The target is a PepSY domain-containing protein from Thermoplasma.

Target sequence: MERDEAISKITDDLKKRYSDLKFIGADSLKHDDTLKEYSIIVKYKVRNEDRATVYYFDESGKILRHFNL

Starting binder sequence: GEEEEEEERREFLRILYEMEEQIGEEYPEEVRERREEGAREEDEEELEEEERRLRRQYYIRLYRTARRIYLWFLARRAERQQ

A model of the two together, with the target as the first chain:
Amino acid sequence: MERDEAISKITDDLKKRYSDLKFIGADSLKHDDTLKEYSIIVKYKVRNEDRATVYYFDESGKILRHFNL
Amino acid sequence: GEEEEEEERREFLRILYEMEEQIGEEYPEEVRERREEGAREEDEEELEEEERRLRRQYYIRLYRTARRIYLWFLARRAERQQ
């Protein structure tokens, strides 16, 4: 999985929940070889409020879970 | 001040609680799915080994997720102090 692919999937996922999403940025995509998972933290705005969320993916690129920070 | 540190601690604990809930719900479902597969295969030793592996992964996932959230908090604190 590439970083741009992860960001695109996260943006699509967030847009399902928020109509006024503004993406700000993301950290590096991290891979956990033990757990076979990718993770990345994204920053964005919803209704002009700053938010951050960490997303986790399996190795096929499917979203596993996410936590609002 | 002390109030700001207490607010950060409460925010961190809230996020950890939400994380534990999500991961804790995934683990029992994963174990149930493996038991259903094993019942068709009839190899109990392999099922026990797989369950030990899943339990170990569950605790590793909890620890590494908590550490990632904590490090995010430390980085945010550093940004706010600049």
């Amino acid at each position: 999985m590439e970083r741009d692919e992860a960001i695109s999937k996260i943006t699509d996922d967030l847009k399902k929940r928020y109509s006024d999403l503004k993406f700000i940025g993301a950290d590096s995509l991290k891979h956990d070889d033990t757990l076979k998972e990718y993770s990345i933290i994204v920053k964005y705005k919803v209704r002009n409020e700053d938010r951050a969320t960490v997303y986790y993916f399996d190795e096929s690129g499917k979203i596993l879970r996410h936590f609002n920070l | 001040g002390e109030e700001e540190e207490e607010e950060e601690r409460r925010e961190f604990l809230r996020i950890l609680y939400e994380m534990e809930e999500q991961i804790g719900e995934e683990y029992p479902e994963e174990v149930r799915e493996r038991r259903e597969e094993g019942a068709r295969e009839e190899d109990e030793e392999e099922l026990e080994e797989e369950e030990r592996r899943l339990r170990r992964q569950y605790y590793i996932r909890l620890y590494r997720t908590a550490r990632r959230i904590y490090l995010w908090f430390l980085a945010r604190r550093a940004e706010r102090q600049q």

All structures and changes in binding described here are computed predictions, unconfirmed by measurement.

## Trial 1

With proline in place of binder Gln22, predicted affinity falls sharply. In the starting design, which is the first template, Gln22 lies in helix 1 against target Phe67. The variant has no reliable placement on the target, plausibly because proline distorts that helix.

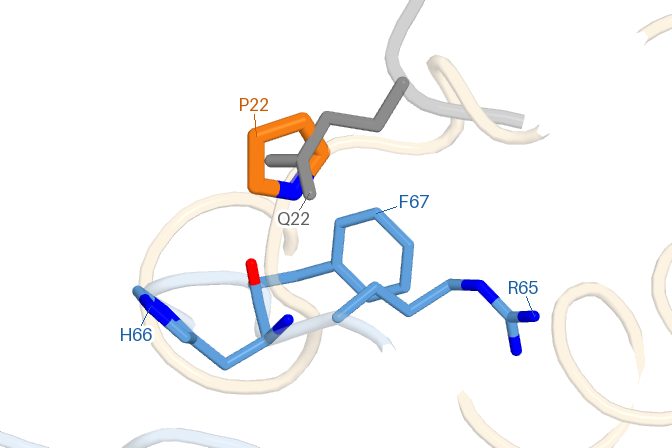
Proline (orange) in place of Gln22 (gray), overlaid on the template's pose, with target Arg65, His66 and Phe67 (blue). Only one of the repeated predictions is pictured each time, with dashes for its possible hydrogen bonds; a bond that most other predictions lack is treated as absent in the text.

## Trial 2

The predicted effect of phenylalanine in place of Glu18, valine in place of Gln57 and asparagine in place of Ile60 is strongly negative. Glu18 only grazes target Phe67, while the other two, in helix 2, rest on target Leu35. No dependable complex emerges. Polar asparagine may suit that leucine poorly, but its contribution is not isolated.

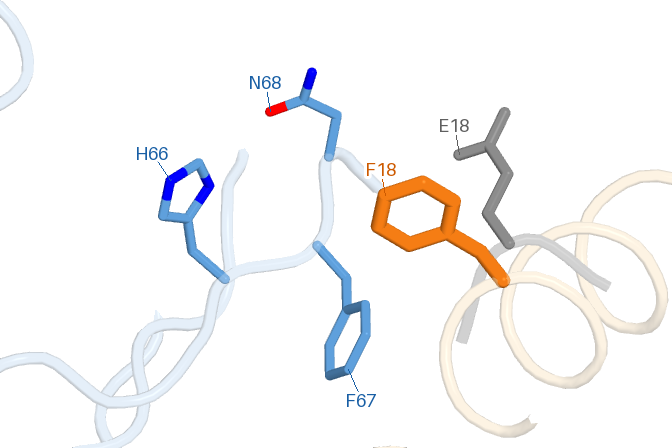
Phenylalanine in place of Glu18, overlaid on the template's pose beside target His66, Phe67 and Asn68.

## Trial 3

Applied to the template, asparagine in place of Arg61, alanine in place of Arg64 and valine in place of Thr65 strongly disfavor modelled binding. The arginines form salt bridges with target Glu37 and Asp32, respectively, and Thr65 meets target Tyr56 and Phe67. Neutral replacements cannot keep those bridges, which may contribute, although the variant's contacts are uncertain.

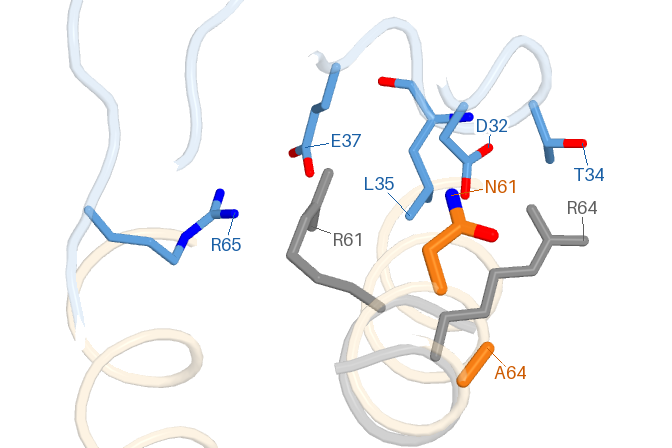
Asparagine and alanine in place of Arg61 and Arg64, overlaid near target Asp32, Leu35 and Glu37.

## Trial 4

With alanine in place of Gln22, valine in place of Ile60 and histidine in place of Arg64, expected affinity drops steeply. The original residues touch target Phe67, Leu35 and Asp32, respectively. The variant finds no convincing position, perhaps because two side chains shrink and mostly neutral histidine replaces a charge.

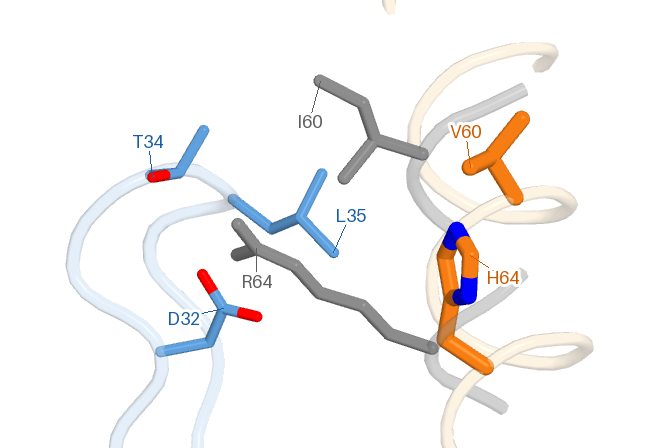
Histidine in place of Arg64 and valine in place of Ile60, overlaid near target Asp32, Thr34 and Leu35.

## Trial 5

The computed effect of isoleucine in place of Met19, glycine in place of Ile60 and alanine in place of Arg61 is strongly negative. Met19 lies against target Phe67, and the other two cover target Leu35. The new arrangement is unresolved. Stripping that cover and the bridge to target Glu37 is a possible cause, and glycine may also loosen helix 2.

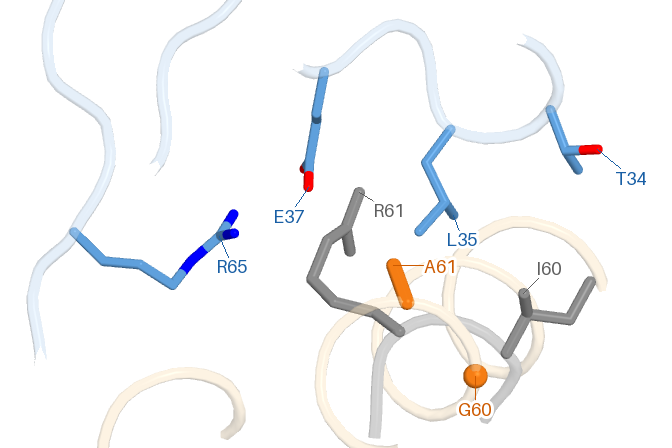
Alanine in place of Arg61 and glycine in place of Ile60, overlaid near target Leu35 and Glu37.

## Trial 6

Applied to the template, valine in place of Ile15 favors predicted binding. Both side chains reach from helix 1 to target Leu69. Valine keeps this hydrophobic contact with one carbon fewer, so the contacts alone do not explain the gain. This variant becomes the template.

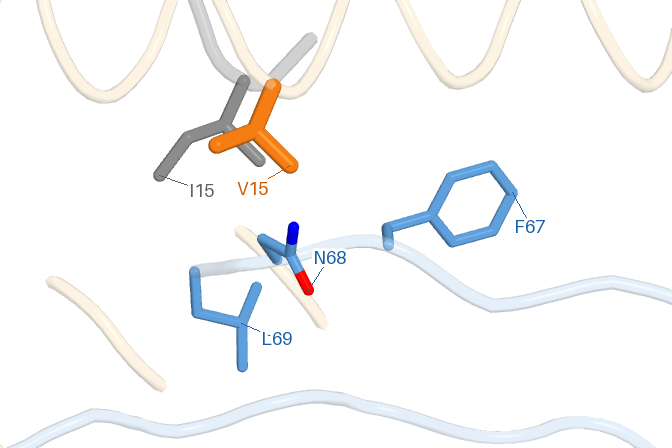
Valine in place of Ile15, with target Phe67, Asn68 and Leu69.

## Trial 7

With glutamine in place of Arg14, alanine in place of Glu42 and tyrosine in place of Trp72, modelled affinity holds about steady. Position 14 loses its hydrogen bond to the backbone of target Asn68, and loop position 42 has no lasting contact either way. Tyrosine, like tryptophan, sits on target Ile41, Ala52 and Leu69, suggesting that this hydrophobic patch accepts either ring. The template is unchanged.

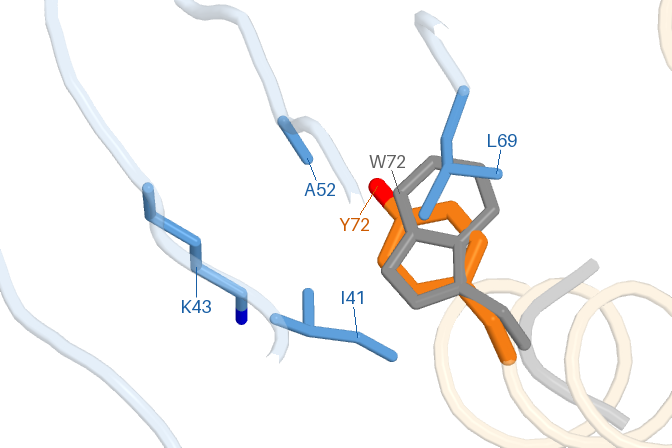
Tyrosine in place of Trp72, with target Ile41, Lys43, Ala52 and Leu69.

## Trial 8

The predicted effect of proline in place of Glu18, glutamine in place of Glu26 and lysine in place of Arg68 is strongly negative. In the template, Glu18 brushes the target, Glu26 pairs with target Arg65, and Arg68 pairs with target Asp27. The variant cannot be placed reliably. Proline within helix 1 and the lost negative charge at position 26 are both plausible causes.

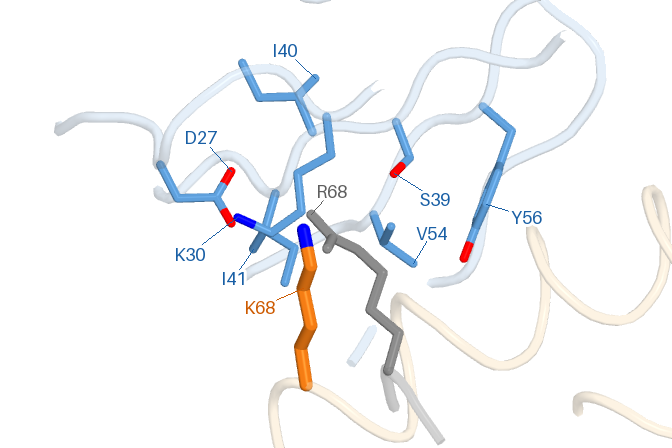
Lysine in place of Arg68, overlaid near target Asp27, Lys30 and Ile41.

## Trial 9

Applied to the template, lysine in place of Gln22 and glutamine in place of both Arg61 and Arg68 strongly disfavor computed binding. Lys22 stays on target Phe67 and adds a hydrogen bond to the backbone of target His66. Gln61 still touches target Leu35, but its link to target Glu37 is now a hydrogen bond. Gln68 bonds to target Ser39 and Tyr56 instead of Asp27. Losing the salt bridge at position 61 may matter, though the substitutions cannot be separated.

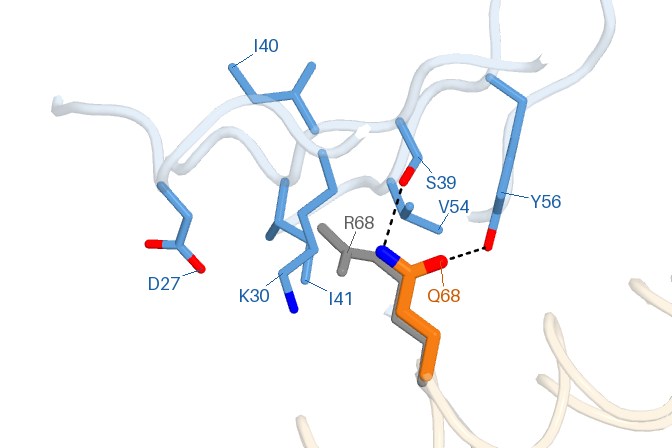
Glutamine in place of Arg68, with target Asp27, Ser39 and Tyr56.

## Trial 10

With lysine in place of Met19, asparagine in place of Ile60 and threonine in place of Glu79, predicted affinity goes far down. Glu79 only skims target Lys43, whereas Met19 and Ile60 meet target Phe67 and Leu35. No trustworthy complex results, possibly because charged and polar groups make poor partners for those hydrophobic residues.

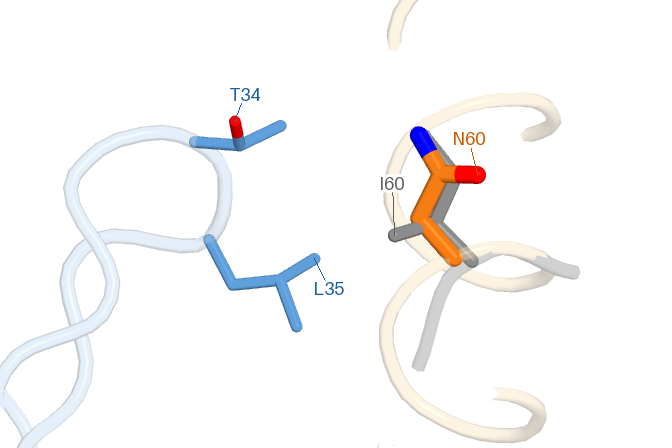
Asparagine in place of Ile60, overlaid near target Thr34 and Leu35.

## Trial 11

The effect of threonine in place of Arg68 on modelled binding is roughly neutral. Arginine bridges to target Asp27 and lies along target Lys30 and Ile41, while threonine scarcely reaches target Ile41 and Tyr56. The bridge appears dispensable, perhaps because repulsion from target Lys30 offsets it. The template keeps arginine.

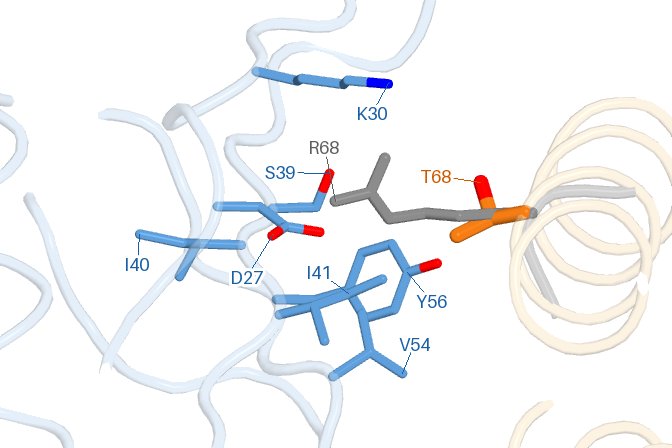
Threonine in place of Arg68, with target Asp27, Lys30, Ile41 and Tyr56.

## Trial 12

Applied to the template, phenylalanine in place of Met19, isoleucine in place of Arg61 and histidine in place of Arg68 strongly disfavor expected binding. The new contacts are uncertain. Since position 68 tolerates threonine, suspicion falls more on a rigid ring crowding target Phe67 or on the loss of Arg61's bridge to target Glu37.

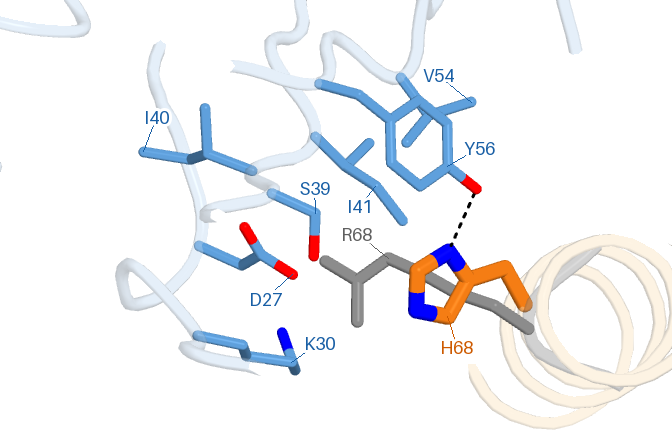
Histidine in place of Arg68, with target Asp27, Lys30 and Ile41.

## Trial 13

With aspartate in place of Glu18 and leucine in place of both Ile23 and Gln57, predicted affinity goes up. Asp18 remains peripheral, grazing target His66 as well as Phe67 and Asn68. Leu23 keeps the contact with target Arg65, and Leu57 the one with target Leu35. A nonpolar partner may suit that leucine better than glutamine does, but the gain belongs to the set. All three substitutions enter the template.

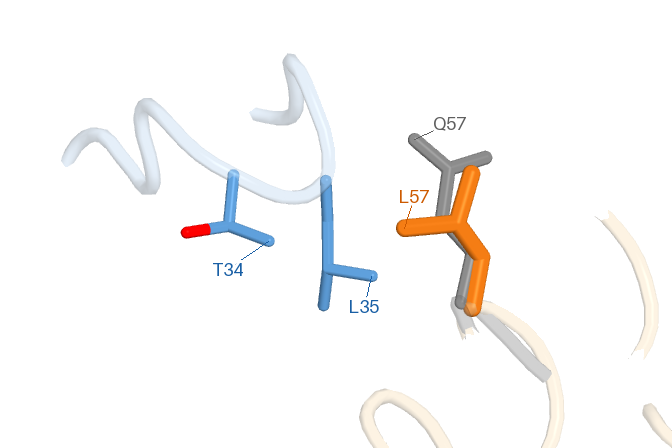
Leucine in place of Gln57, with target Thr34 and Leu35.

## Trial 14

The computed effect of arginine in place of Glu11 is about neutral. Glutamate has no stable contact, whereas arginine hydrogen-bonds to the backbone of target Leu69, which binder Phe73 now also touches. Binder Arg14 meanwhile loses its bond to target Asn68, so the changes may cancel. The substitution is not kept.

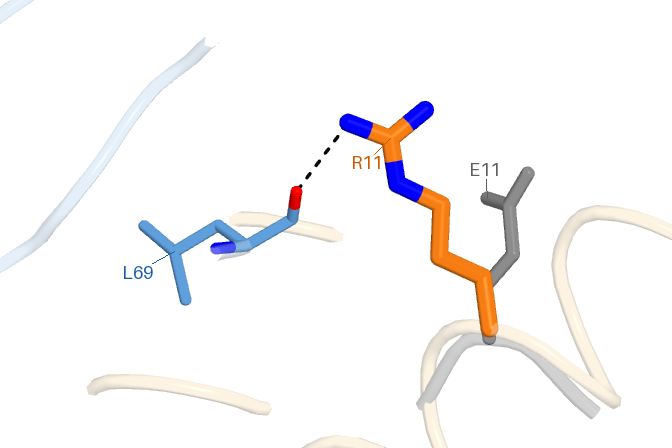
Arginine in place of Glu11, with target Leu69.

## Trial 15

Applied to the template, valine in place of Thr65 strongly disfavors predicted binding. Threonine nestles against target Tyr56 and Phe67; valine holds no steady contact, and binder Glu26 stops packing against target Arg65. The two side chains are similar in shape, so threonine's hydroxyl seems to matter, although the contacts do not show why. This substitution may also account for much of the loss in trial 3.

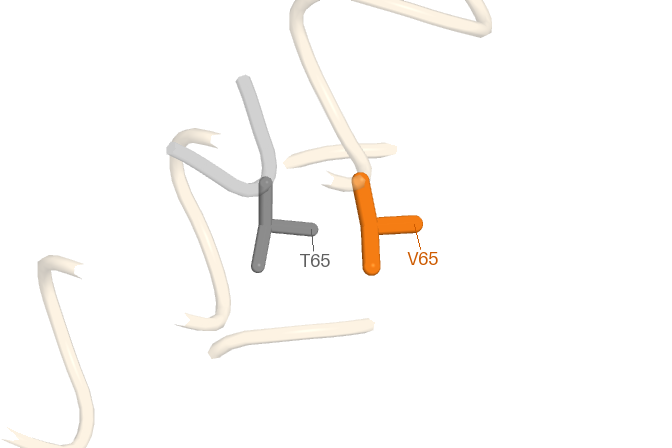
Valine in place of Thr65, with the old binder overlaid on the new pose and no target residue near enough to draw.

## Trial 16

With arginine in place of Glu11, glutamate in place of Arg14 and valine in place of Thr65, modelled affinity falls sharply. No credible arrangement is found. Glutamate cannot donate arginine's hydrogen bond to target Asn68, but valine at the position facing target Tyr56 and Phe67 is already damaging alone and could suffice.

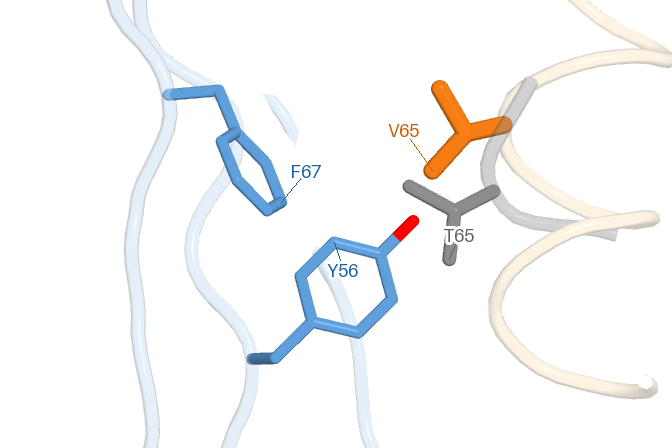
Valine in place of Thr65, overlaid on the template's pose beside target Tyr56 and Phe67.

## What the predictions favor

The best design comes from trial 13 and is predicted to bind far better than the start. It carries valine in place of Ile15, aspartate in place of Glu18, and leucine in place of Ile23 and Gln57.

Final binder sequence: GEEEEEEERREFLRVLYDMEEQLGEEYPEEVRERREEGAREEDEEELEEEERRLRRLYYIRLYRTARRIYLWFLARRAERQQ

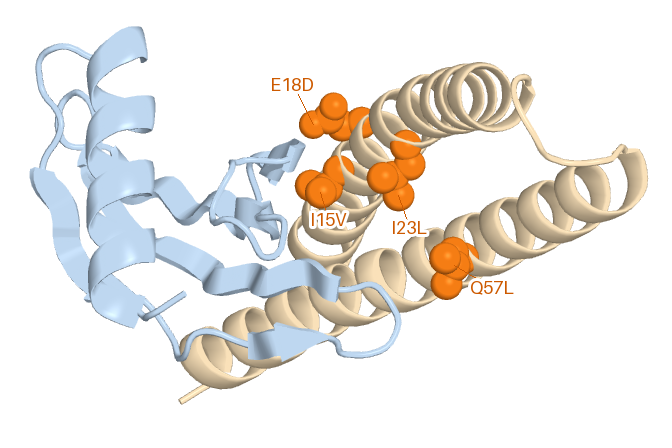
The final complex, with the target pale blue, the binder pale orange and the substituted side chains as orange spheres.

The predictions favor two helices presenting hydrophobic side chains to the target's strands and a neighboring loop. Binder Val15 and Ile69 meet target Leu69, Met19 joins polar Gln22 on target Phe67, and Leu57 and Ile60 cover target Leu35. An aromatic residue at position 72, tryptophan or apparently tyrosine, spans target Ile41, Ala52 and Leu69. Threonine at binder position 65, against target Tyr56 and Phe67, is strongly preferred to valine.

Complementary charges accompany this packing: binder Glu26, beside Leu23, pairs with target Arg65, and binder Arg61 and Arg64 pair with target Glu37 and Asp32. These bridges seem worth keeping, though none is tested alone, while binder positions 11, 14 and 68 show some latitude. The predictions argue against valine at position 65 and proline within helix 1 and, less conclusively, against small or polar replacements for Ile60 and a charge in place of Met19.